# Side-chain requirements of a nanobody designed against an Empedobacter DUF7683 protein

The binder, a nanobody, covers a patch of strands and loops on a DUF7683 domain-containing protein from Empedobacter. This surface is rich in aspartates, which offer negative charge and accept hydrogen bonds, and in aromatic residues, chiefly tyrosines.

Target sequence: MQNLSRFIEEYDHSDDSLHNEFELEISTEQILTHLDNFILYDDDYPNEIYDSYRLTLQQIEKLKPFLKENTSLIAGFVKYSYFLTCYADSSK

Starting nanobody sequence: QWQLVESGGGLVQAGGSLRLSCTASGFTSRIIRMGWYRQTAGNEREWVAFIYSGGGIYYADSVKGRFTISRDNAKNTVYLQMNSLKPEDTAVYYCAAKVIDAGSPDGVKQYWGQGTPVTVSS

Backbone model:
Amino acid sequence: MQNLSRFIEEYDHSDDSLHNEFELEISTEQILTHLDNFILYDDDYPNEIYDSYRLTLQQIEKLKPFLKENTSLIAGFVKYSYFLTCYADSSK
Amino acid sequence: QWQLVESGGGLVQAGGSLRLSCTASGFTSRIIRMGWYRQTAGNEREWVAFIYSGGGIYYADSVKGRFTISRDNAKNTVYLQMNSLKPEDTAVYYCAAKVIDAGSPDGVKQYWGQGTPVTVSS
């Protein structure tokens, strides 16, 4: 069974560059139960969350307890956008 | 300048096979997924198969079991192996890439290839 690694990714608005990543220790079921107003795209794989989703501040706050490292995420929405995304376990 | 370059279309007899390829280049942001849509005259484009950067694969019911999507990361290329083709598979097949677009309201943008025609004759 292949594990997916999940991240909050921080992208710069001006050039779409990836500025930072914050790894999560979280399952699909935990995402679906903890995130308010999280609606899967019609064309995402059912119950697996393979796509990337823009996060609100409230959603980031719900995800913070699942951050893998003891690091602080301070969201900067003026400059950055945040996405819940995933990678195959063997690559990133 | 970004590109999605499709190849592999053509004319084939019912029951035959074709393999489509799409190579992505020049994208400056992360490609979330690549895949295929198809379109017949007078109709909306319909999705066919996706492969996600995280490895997930998703097929439309009409092609499940007959079509296989795969990816060669070294070549940044996706393939659609189309087996047991039927006349109703006749369409223009479009490669599509969904890419991060952090400054936009939606946060993502879909890019389209030029399309490659597939004709399946009876």

Residues are numbered sequentially along each chain, not by an antibody scheme. All structures and outcomes here are computed predictions, untested by experiment. Each variant is made from, and compared with, the best design so far, called the baseline. Mutations are always in the binder.

## 1. Ser104 to Met and Gly107 to Lys

Both mutations lie in CDR3, where the Ser104 backbone hydrogen-bonds to target Arg54 and Gly107 grazes target Arg54 and Phe83. With Ser104 to Met and Gly107 to Lys, the binder is predicted to bind far less avidly. The model no longer places it reliably, so new contacts cannot be assigned. Added bulk, or a positive charge near target Arg54, may disturb the loop. The starting design remains the baseline.

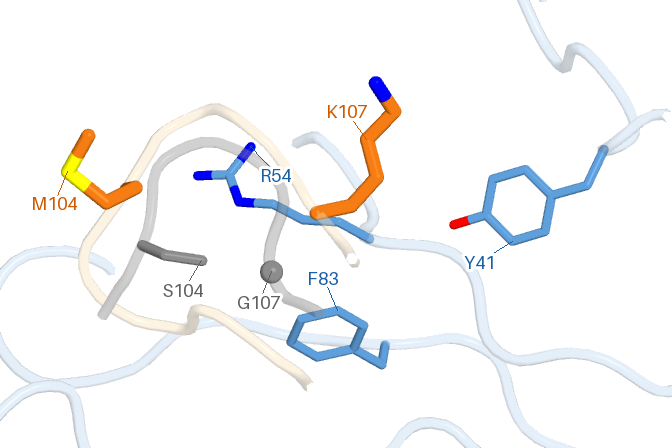
Ser104 to Met and Gly107 to Lys near target Tyr41, Arg54 and Phe83, with old side chains gray, new ones orange and target residues blue. Throughout, dashed lines are the polar contacts of just the one model drawn; the description keeps to bonds found in a majority of the models.

## 2. Ala102 to Leu

Ala102 in CDR3 rests against target Tyr11, and its backbone hydrogen-bonds to target Asp16, Arg54 and Ser81. With Ala102 to Leu, the modelled association improves greatly.

Leucine reaches target Tyr11, His13, Asp16, Ser81 and Phe83 and keeps the backbone bonds to Asp16 and Arg54. It probably fills a partly aromatic hollow that a methyl group leaves open. Hydrogen bonds also shift elsewhere: binder Tyr37 gains target Asp43, binder Gly54 gains target Ala88, binder Ser29 loses target Asp16, and binder Arg30 trades target Thr85 and Cys86 for Tyr11. Leu102 is carried forward.

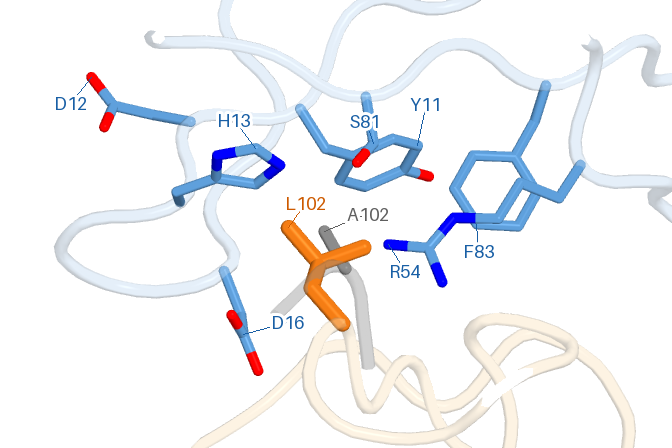
Ala102 to Leu among target Tyr11, His13, Asp16, Arg54, Ser81 and Phe83.

## 3. Ile32 to Tyr and Ile100 to Glu

The binder is changed by Ile32 to Tyr in CDR1 and Ile100 to Glu in CDR3. Ile32 only skims target Tyr11, Asp51 and Ser52, whereas Ile100 lies against target Tyr11 and Phe83. What follows for predicted binding is severe impairment, and no dependable arrangement of the complex emerges. A carboxylate plausibly suits the aromatic site poorly, although crowding by the tyrosine could also contribute. Neither mutation is kept.

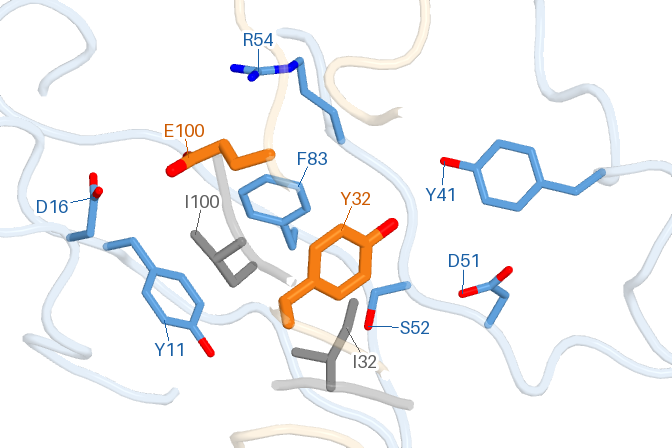
Ile32 to Tyr and Ile100 to Glu near target Tyr11, Asp51, Ser52 and Phe83.

## 4. Arg30 to Gly

A change is made in CDR1: Arg30 to Gly. The arginine forms a salt bridge with target Glu9 and hydrogen bonds with target Tyr11 and Tyr87. The computed outcome for binding is essentially no change. Glycine makes no lasting contact, while binder Ile32 settles against target Ser52. The arginine's polar bonds may only just repay the cost of immobilizing it and stripping away its water. The baseline keeps Arg30.

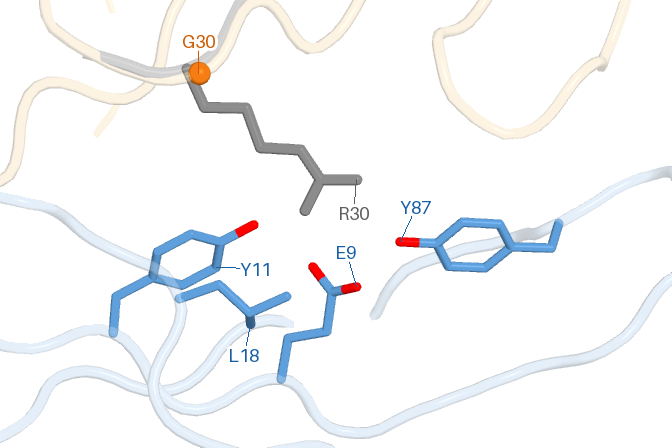
Arg30 to Gly beside target Glu9, Tyr11, Leu18 and Tyr87.

## 5. Gly56 to Asp and Ile100 to Val

Gly56 in CDR2 brushes target Tyr50 and Ala88, and Ile100 contacts target Tyr11 and Phe83. In the model, Gly56 to Asp with Ile100 to Val renders the binder less adherent to the target.

The aspartate lies against target Tyr50 and Ala88, and binder Ile32 meets target Ser52, but the valine retains only target Tyr11. Either the lost contact with Phe83 or the extra negative charge facing an acidic target could be responsible. The baseline stands.

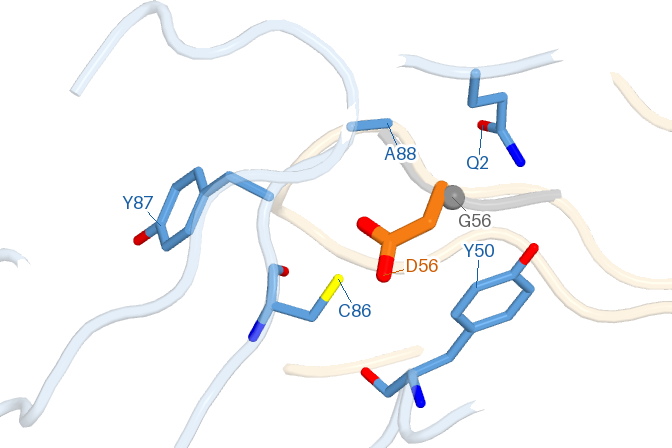
Gly56 to Asp near target Tyr50, Tyr87 and Ala88.

## 6. Lys98 to His

Lys98 in CDR3 forms a salt bridge with target Asp51. With Lys98 to His, the binder is expected to bind less avidly. Histidine hydrogen-bonds to Asp51 and touches target Tyr41. Elsewhere, binder Arg30 and Ile32 gain packing, and binder Tyr58 loses its bond to the target Asp44 backbone. A mostly neutral ring is probably a poor substitute for a full positive charge here. Lys98 stays.

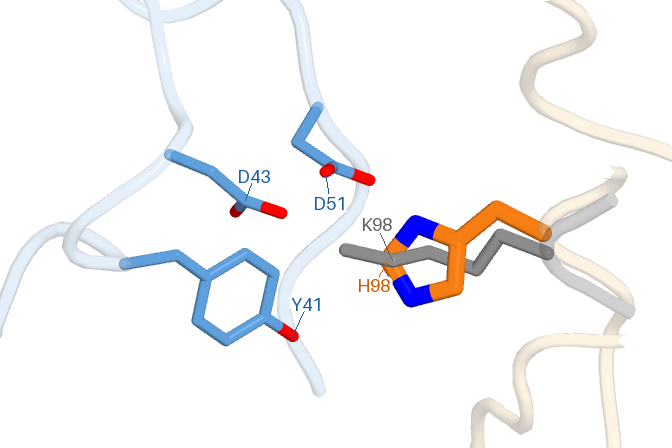
Lys98 to His beside target Tyr41, Asp43 and Asp51.

## 7. Tyr58 to Asn

Tyr58 in CDR2 lies along target Asp44 and Tyr45 and hydrogen-bonds to their backbone. With Tyr58 to Asn, the predicted association improves. Asparagine gives up those bonds and sits against target Tyr45 and Tyr50. A smaller side chain may fit more comfortably beside these rings. Asn58 joins Leu102 in the baseline.

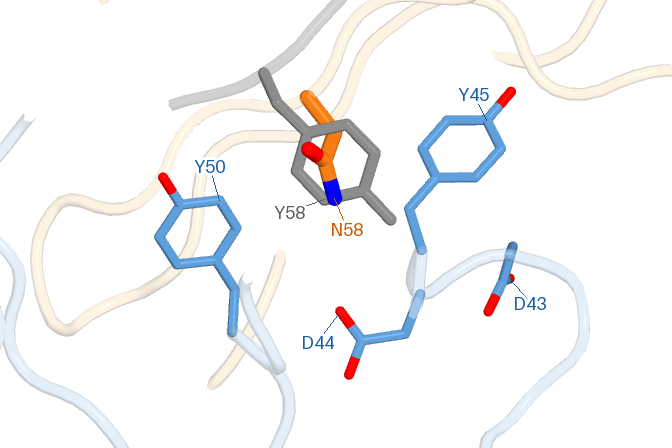
Tyr58 to Asn near target Asp44, Tyr45 and Tyr50.

## 8. Phe50 to Asn and Asn58 to His

CDR2 is changed by Phe50 to Asn and Asn58 to His. Phe50 leans on target Asp43, and Asn58 on target Tyr45 and Tyr50. What follows in the model is impaired binding. Asn50 scarcely reaches target Asp43, and His58 keeps target Tyr45 but loses Tyr50. Packing thins at both sites, so either mutation may account for the decline. Both are discarded.

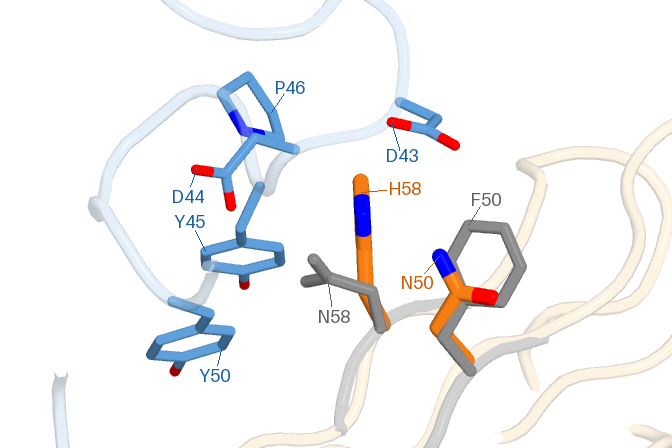
Phe50 to Asn and Asn58 to His near target Asp43, Tyr45 and Tyr50.

## 9. Phe50 to Ile

A single change, Phe50 to Ile, replaces the ring resting on target Asp43. The predicted outcome for binding is no appreciable change. Isoleucine maintains the contact, suggesting that a sizeable nonpolar side chain suffices and need not be aromatic. The baseline retains Phe50.

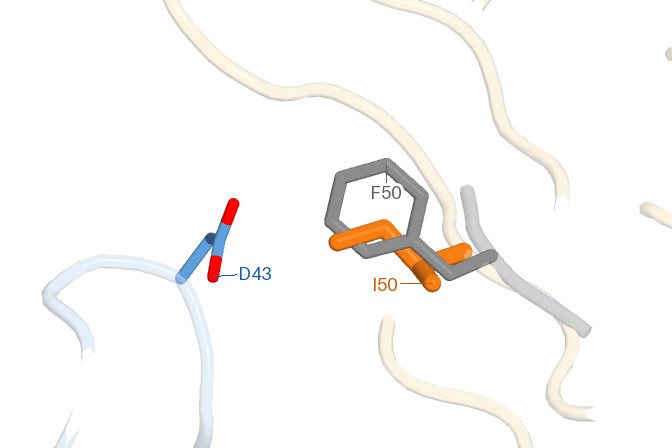
Phe50 to Ile beside target Asp43.

## 10. Gly54 to Ile

Gly54 in CDR2 shares a main-chain hydrogen bond with target Ala88. Gly54 to Ile renders the modelled binding much weaker. Isoleucine contacts target Tyr50, Cys86 and Tyr87, but the main-chain bond disappears, as does the bond from binder Arg30 to target Tyr87. Glycine probably allows a close approach or a loop shape that a branched side chain prevents. Gly54 stays.

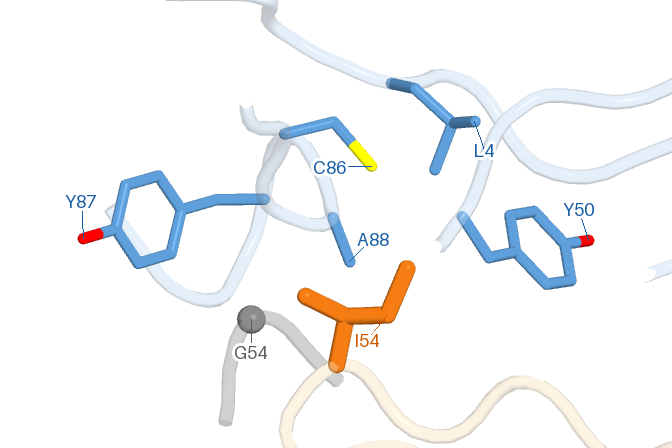
Gly54 to Ile near target Tyr50, Cys86, Tyr87 and Ala88.

## 11. Tyr52 to Asn and Pro105 to Leu

Tyr52 in CDR2 covers target Tyr50 and Asp51, and the backbone of Pro105 in CDR3 hydrogen-bonds to target Arg54. With Tyr52 to Asn and Pro105 to Leu, the binder is predicted to bind much as before.

Asn52 hydrogen-bonds to the backbone of target Tyr50 and Cys86, and Leu105 preserves the bond to target Arg54. Binder Ser29, Arg33 and Ile57 gain contacts with target Asp16, Asp51 and Gln2, respectively, while binder Leu102 loses its backbone bond to Asp16. Gains and losses may cancel. The baseline is unchanged.

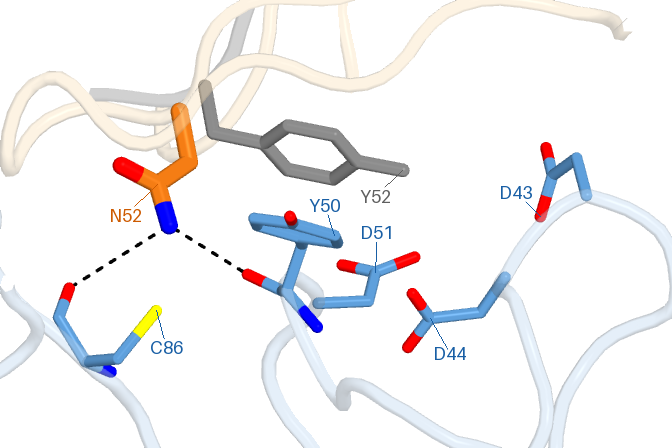
Tyr52 to Asn near target Tyr50, Asp51 and Cys86.

## 12. Val108 to Ser

Val108 in CDR3 makes only glancing contact with target Tyr41 and Phe83. With Val108 to Ser, the computed association deteriorates. Serine has no persistent target contact, but so small a loss hardly explains the result. Valine may help to support the shape of CDR3, and it is retained.

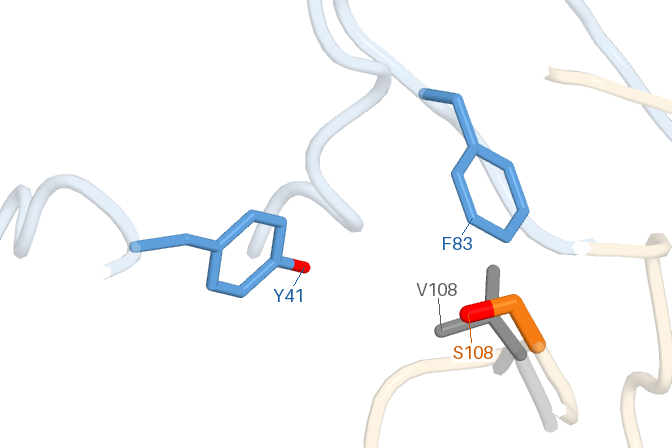
Val108 to Ser near target Tyr41 and Phe83.

## 13. Pro105 to Ser

The binder is changed by Pro105 to Ser, at a residue whose backbone bonds to target Arg54. No net effect on binding is predicted. Serine keeps that bond, as leucine does in variant 11, so the main chain seems to matter more here than the side chain. The baseline keeps Pro105.

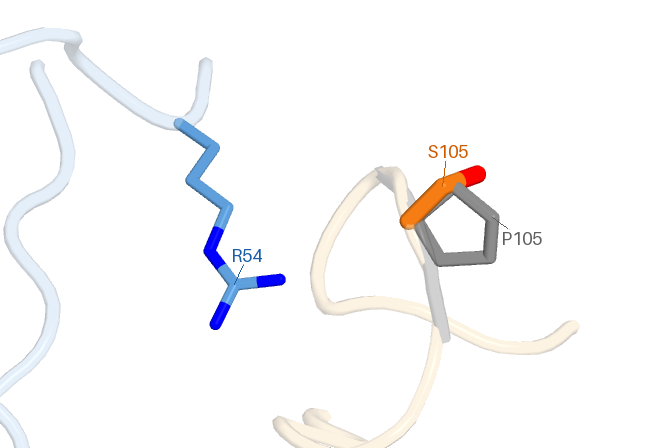
Pro105 to Ser beside target Arg54.

## 14. Arg33 to Tyr and Gly54 to Ile

Two changes are made: Arg33 to Tyr in CDR1 and Gly54 to Ile. Arg33 forms salt bridges with target Asp43 and Asp51, and Gly54 bonds to the target Ala88 backbone. The expected outcome for binding is a steep decline.

Tyr33 offers only a hydrogen bond to target Asp43, and Ile54 again trades the Ala88 bond for packing. Binder Tyr52 gains a bond to the Asp43 backbone, while binder Asn58 parts from target Tyr50. Because Gly54 to Ile is very damaging alone, the cost of losing Arg33 cannot be separated out. Neither mutation is kept.

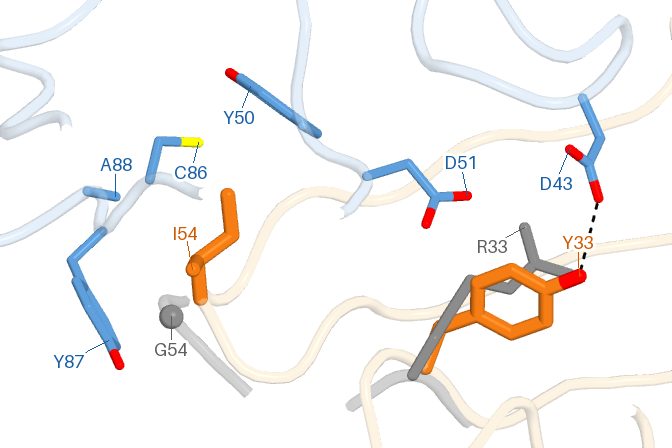
Arg33 to Tyr and Gly54 to Ile near target Asp43, Tyr50, Asp51 and Ala88.

## 15. Arg30 to Ile and Asn58 to Val

Arg30 makes polar contacts with target Glu9, Tyr11 and Tyr87, and Asn58 adjoins target Tyr45 and Tyr50. Together, Arg30 to Ile and Asn58 to Val render the predicted binding tighter.

Ile30 only grazes target Tyr11 and Leu18, while Val58 meets the same tyrosines as asparagine. A nonpolar side chain may suit those rings better, although neither mutation is tested alone. Both enter the baseline.

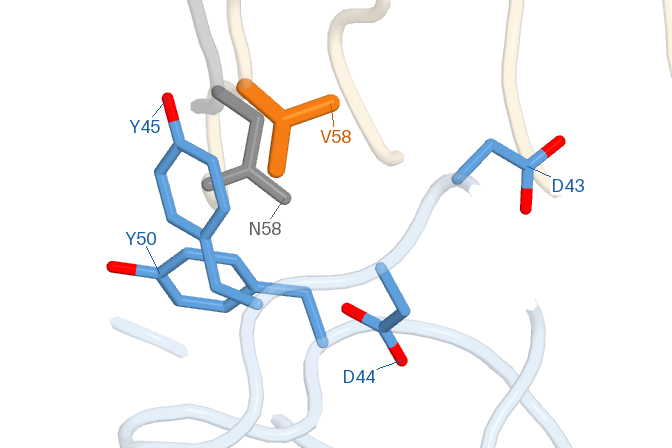
Asn58 to Val near target Asp44, Tyr45 and Tyr50.

## 16. Ile30 to Arg and Ser104 to Gly

Ile30 lightly touches target Tyr11 and Leu18, and the Ser104 backbone bonds to target Arg54. With Ile30 to Arg and Ser104 to Gly, the binder is expected to bind less avidly.

Arginine recovers its bonds to target Glu9, Tyr11 and Tyr87. Gly104 still bonds to target Arg54, but binder Pro105 no longer does. Glycine may loosen CDR3, arginine may be less suitable than isoleucine, or both. The baseline stands.

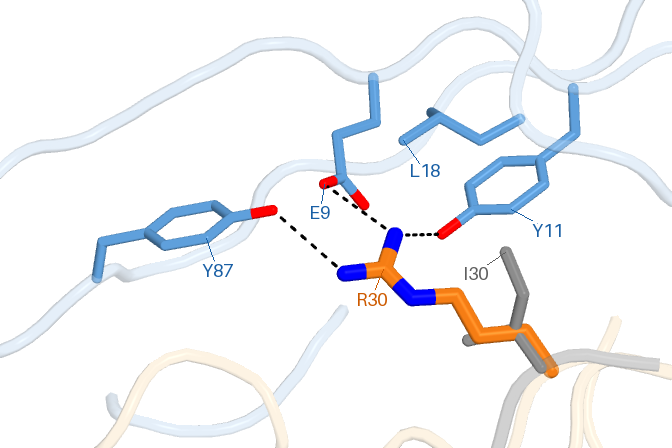
Ile30 to Arg beside target Glu9, Tyr11, Leu18 and Tyr87.

## 17. Ser29 to Phe

Ser29 in CDR1 has marginal contact with target Asp16. With Ser29 to Phe, the modelled association seems to hold. The ring finds no stable partner, which suggests a peripheral position. Elsewhere, the backbone of binder Ile57 gains a bond to target Gln2, and binder Ile100 loses contact with target Asp16. Ser29 stays.

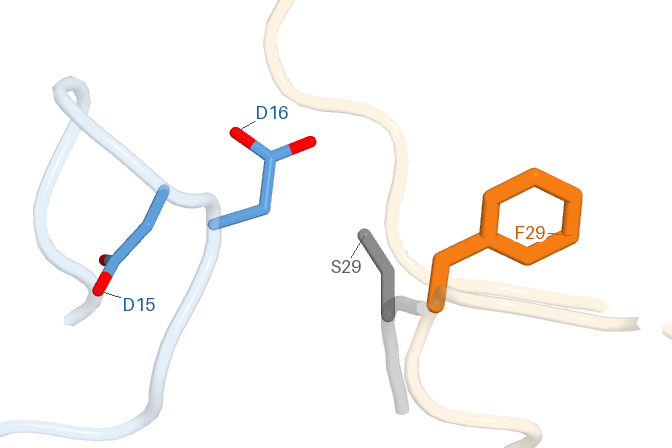
Ser29 to Phe near target Asp15 and Asp16.

## 18. Val58 to Leu

The binder is changed by Val58 to Leu, where valine abuts target Tyr45 and Tyr50. What follows for computed binding is no net effect. Leucine keeps both contacts and also reaches target Asp44. The site apparently accepts a slightly longer aliphatic chain without benefiting from it. The baseline keeps Val58.

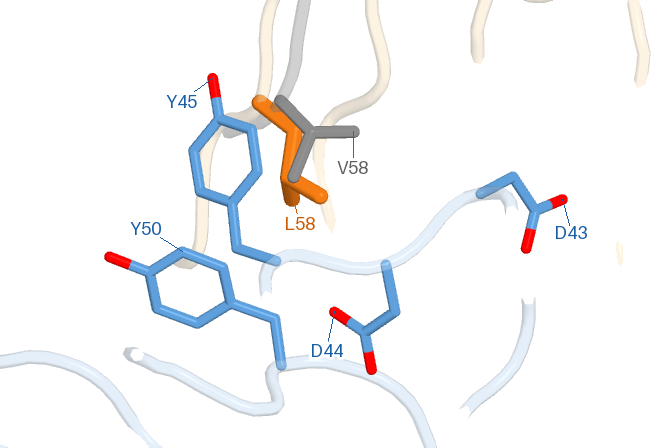
Val58 to Leu near target Asp44, Tyr45 and Tyr50.

## 19. Phe50 to Val and Asp106 to Glu

The changes are Phe50 to Val in CDR2 and Asp106 to Glu in CDR3. Phe50 rests on target Asp43, and Asp106 skims target Arg54 and Phe83. The predicted outcome for binding is a decline.

Val50 has no consistent target contact, and Glu106 only brushes target Tyr41, Arg54 and Phe83. Valine, unlike isoleucine, may be too short to reach Asp43, though an effect of the glutamate cannot be excluded. Neither mutation is kept.

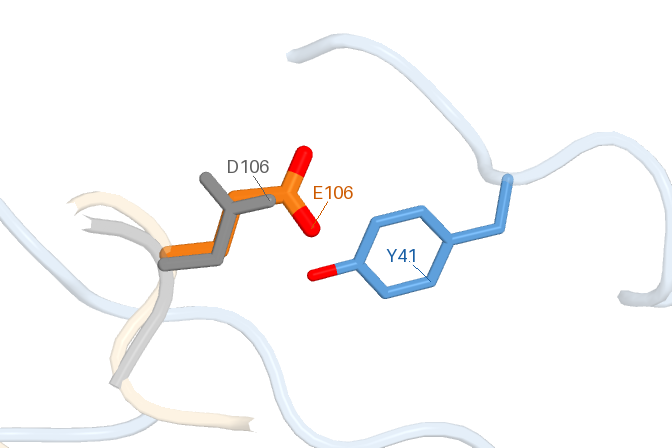
Asp106 to Glu near target Tyr41.

## The best design and what the target favors

The best design is variant 15, which differs from the start by Arg30 to Ile, Tyr58 to Val and Ala102 to Leu. It is predicted to bind far better than the starting nanobody, and its interface is modelled with confidence.

Final sequence: QWQLVESGGGLVQAGGSLRLSCTASGFTSIIIRMGWYRQTAGNEREWVAFIYSGGGIVYADSVKGRFTISRDNAKNTVYLQMNSLKPEDTAVYYCAAKVIDLGSPDGVKQYWGQGTPVTVSS

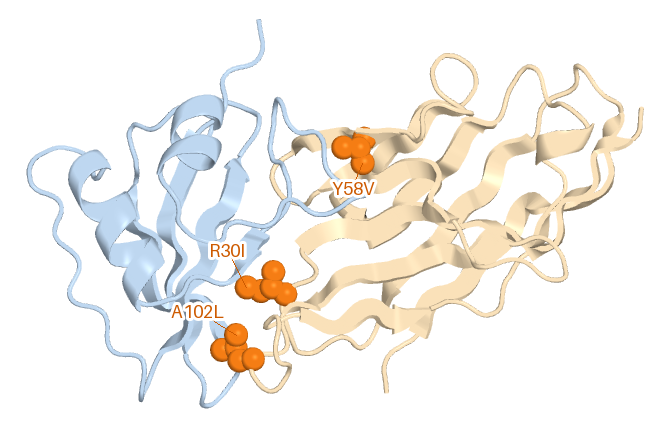
The final complex, with the target pale blue, the binder pale orange and the side chains that differ from the start as orange spheres.

In CDR3, the predictions favor aliphatic side chains against target Tyr11 and Phe83, most clearly leucine at binder position 102, with Ile100 alongside and valine rather than serine at 108. The backbone of binder residues 102, 104 and 105 holds target Arg54. The acidic patch is met by positive charge: binder Lys98 pairs with target Asp51, and binder Arg33, never mutated alone, with target Asp43 and Asp51.

In CDR2, they favor glycine at 54, valine or leucine at 58 against target Tyr45 and Tyr50, and a nonpolar residue at 50 large enough to reach target Asp43. Binder positions 29, 30 and 105 appear more permissive.

The predictions argue against bulk at binder position 54 and loss of charge at 98. On the weaker evidence of paired mutations, they also disfavor acidic residues at 56 or 100, and methionine at 104 combined with lysine at 107.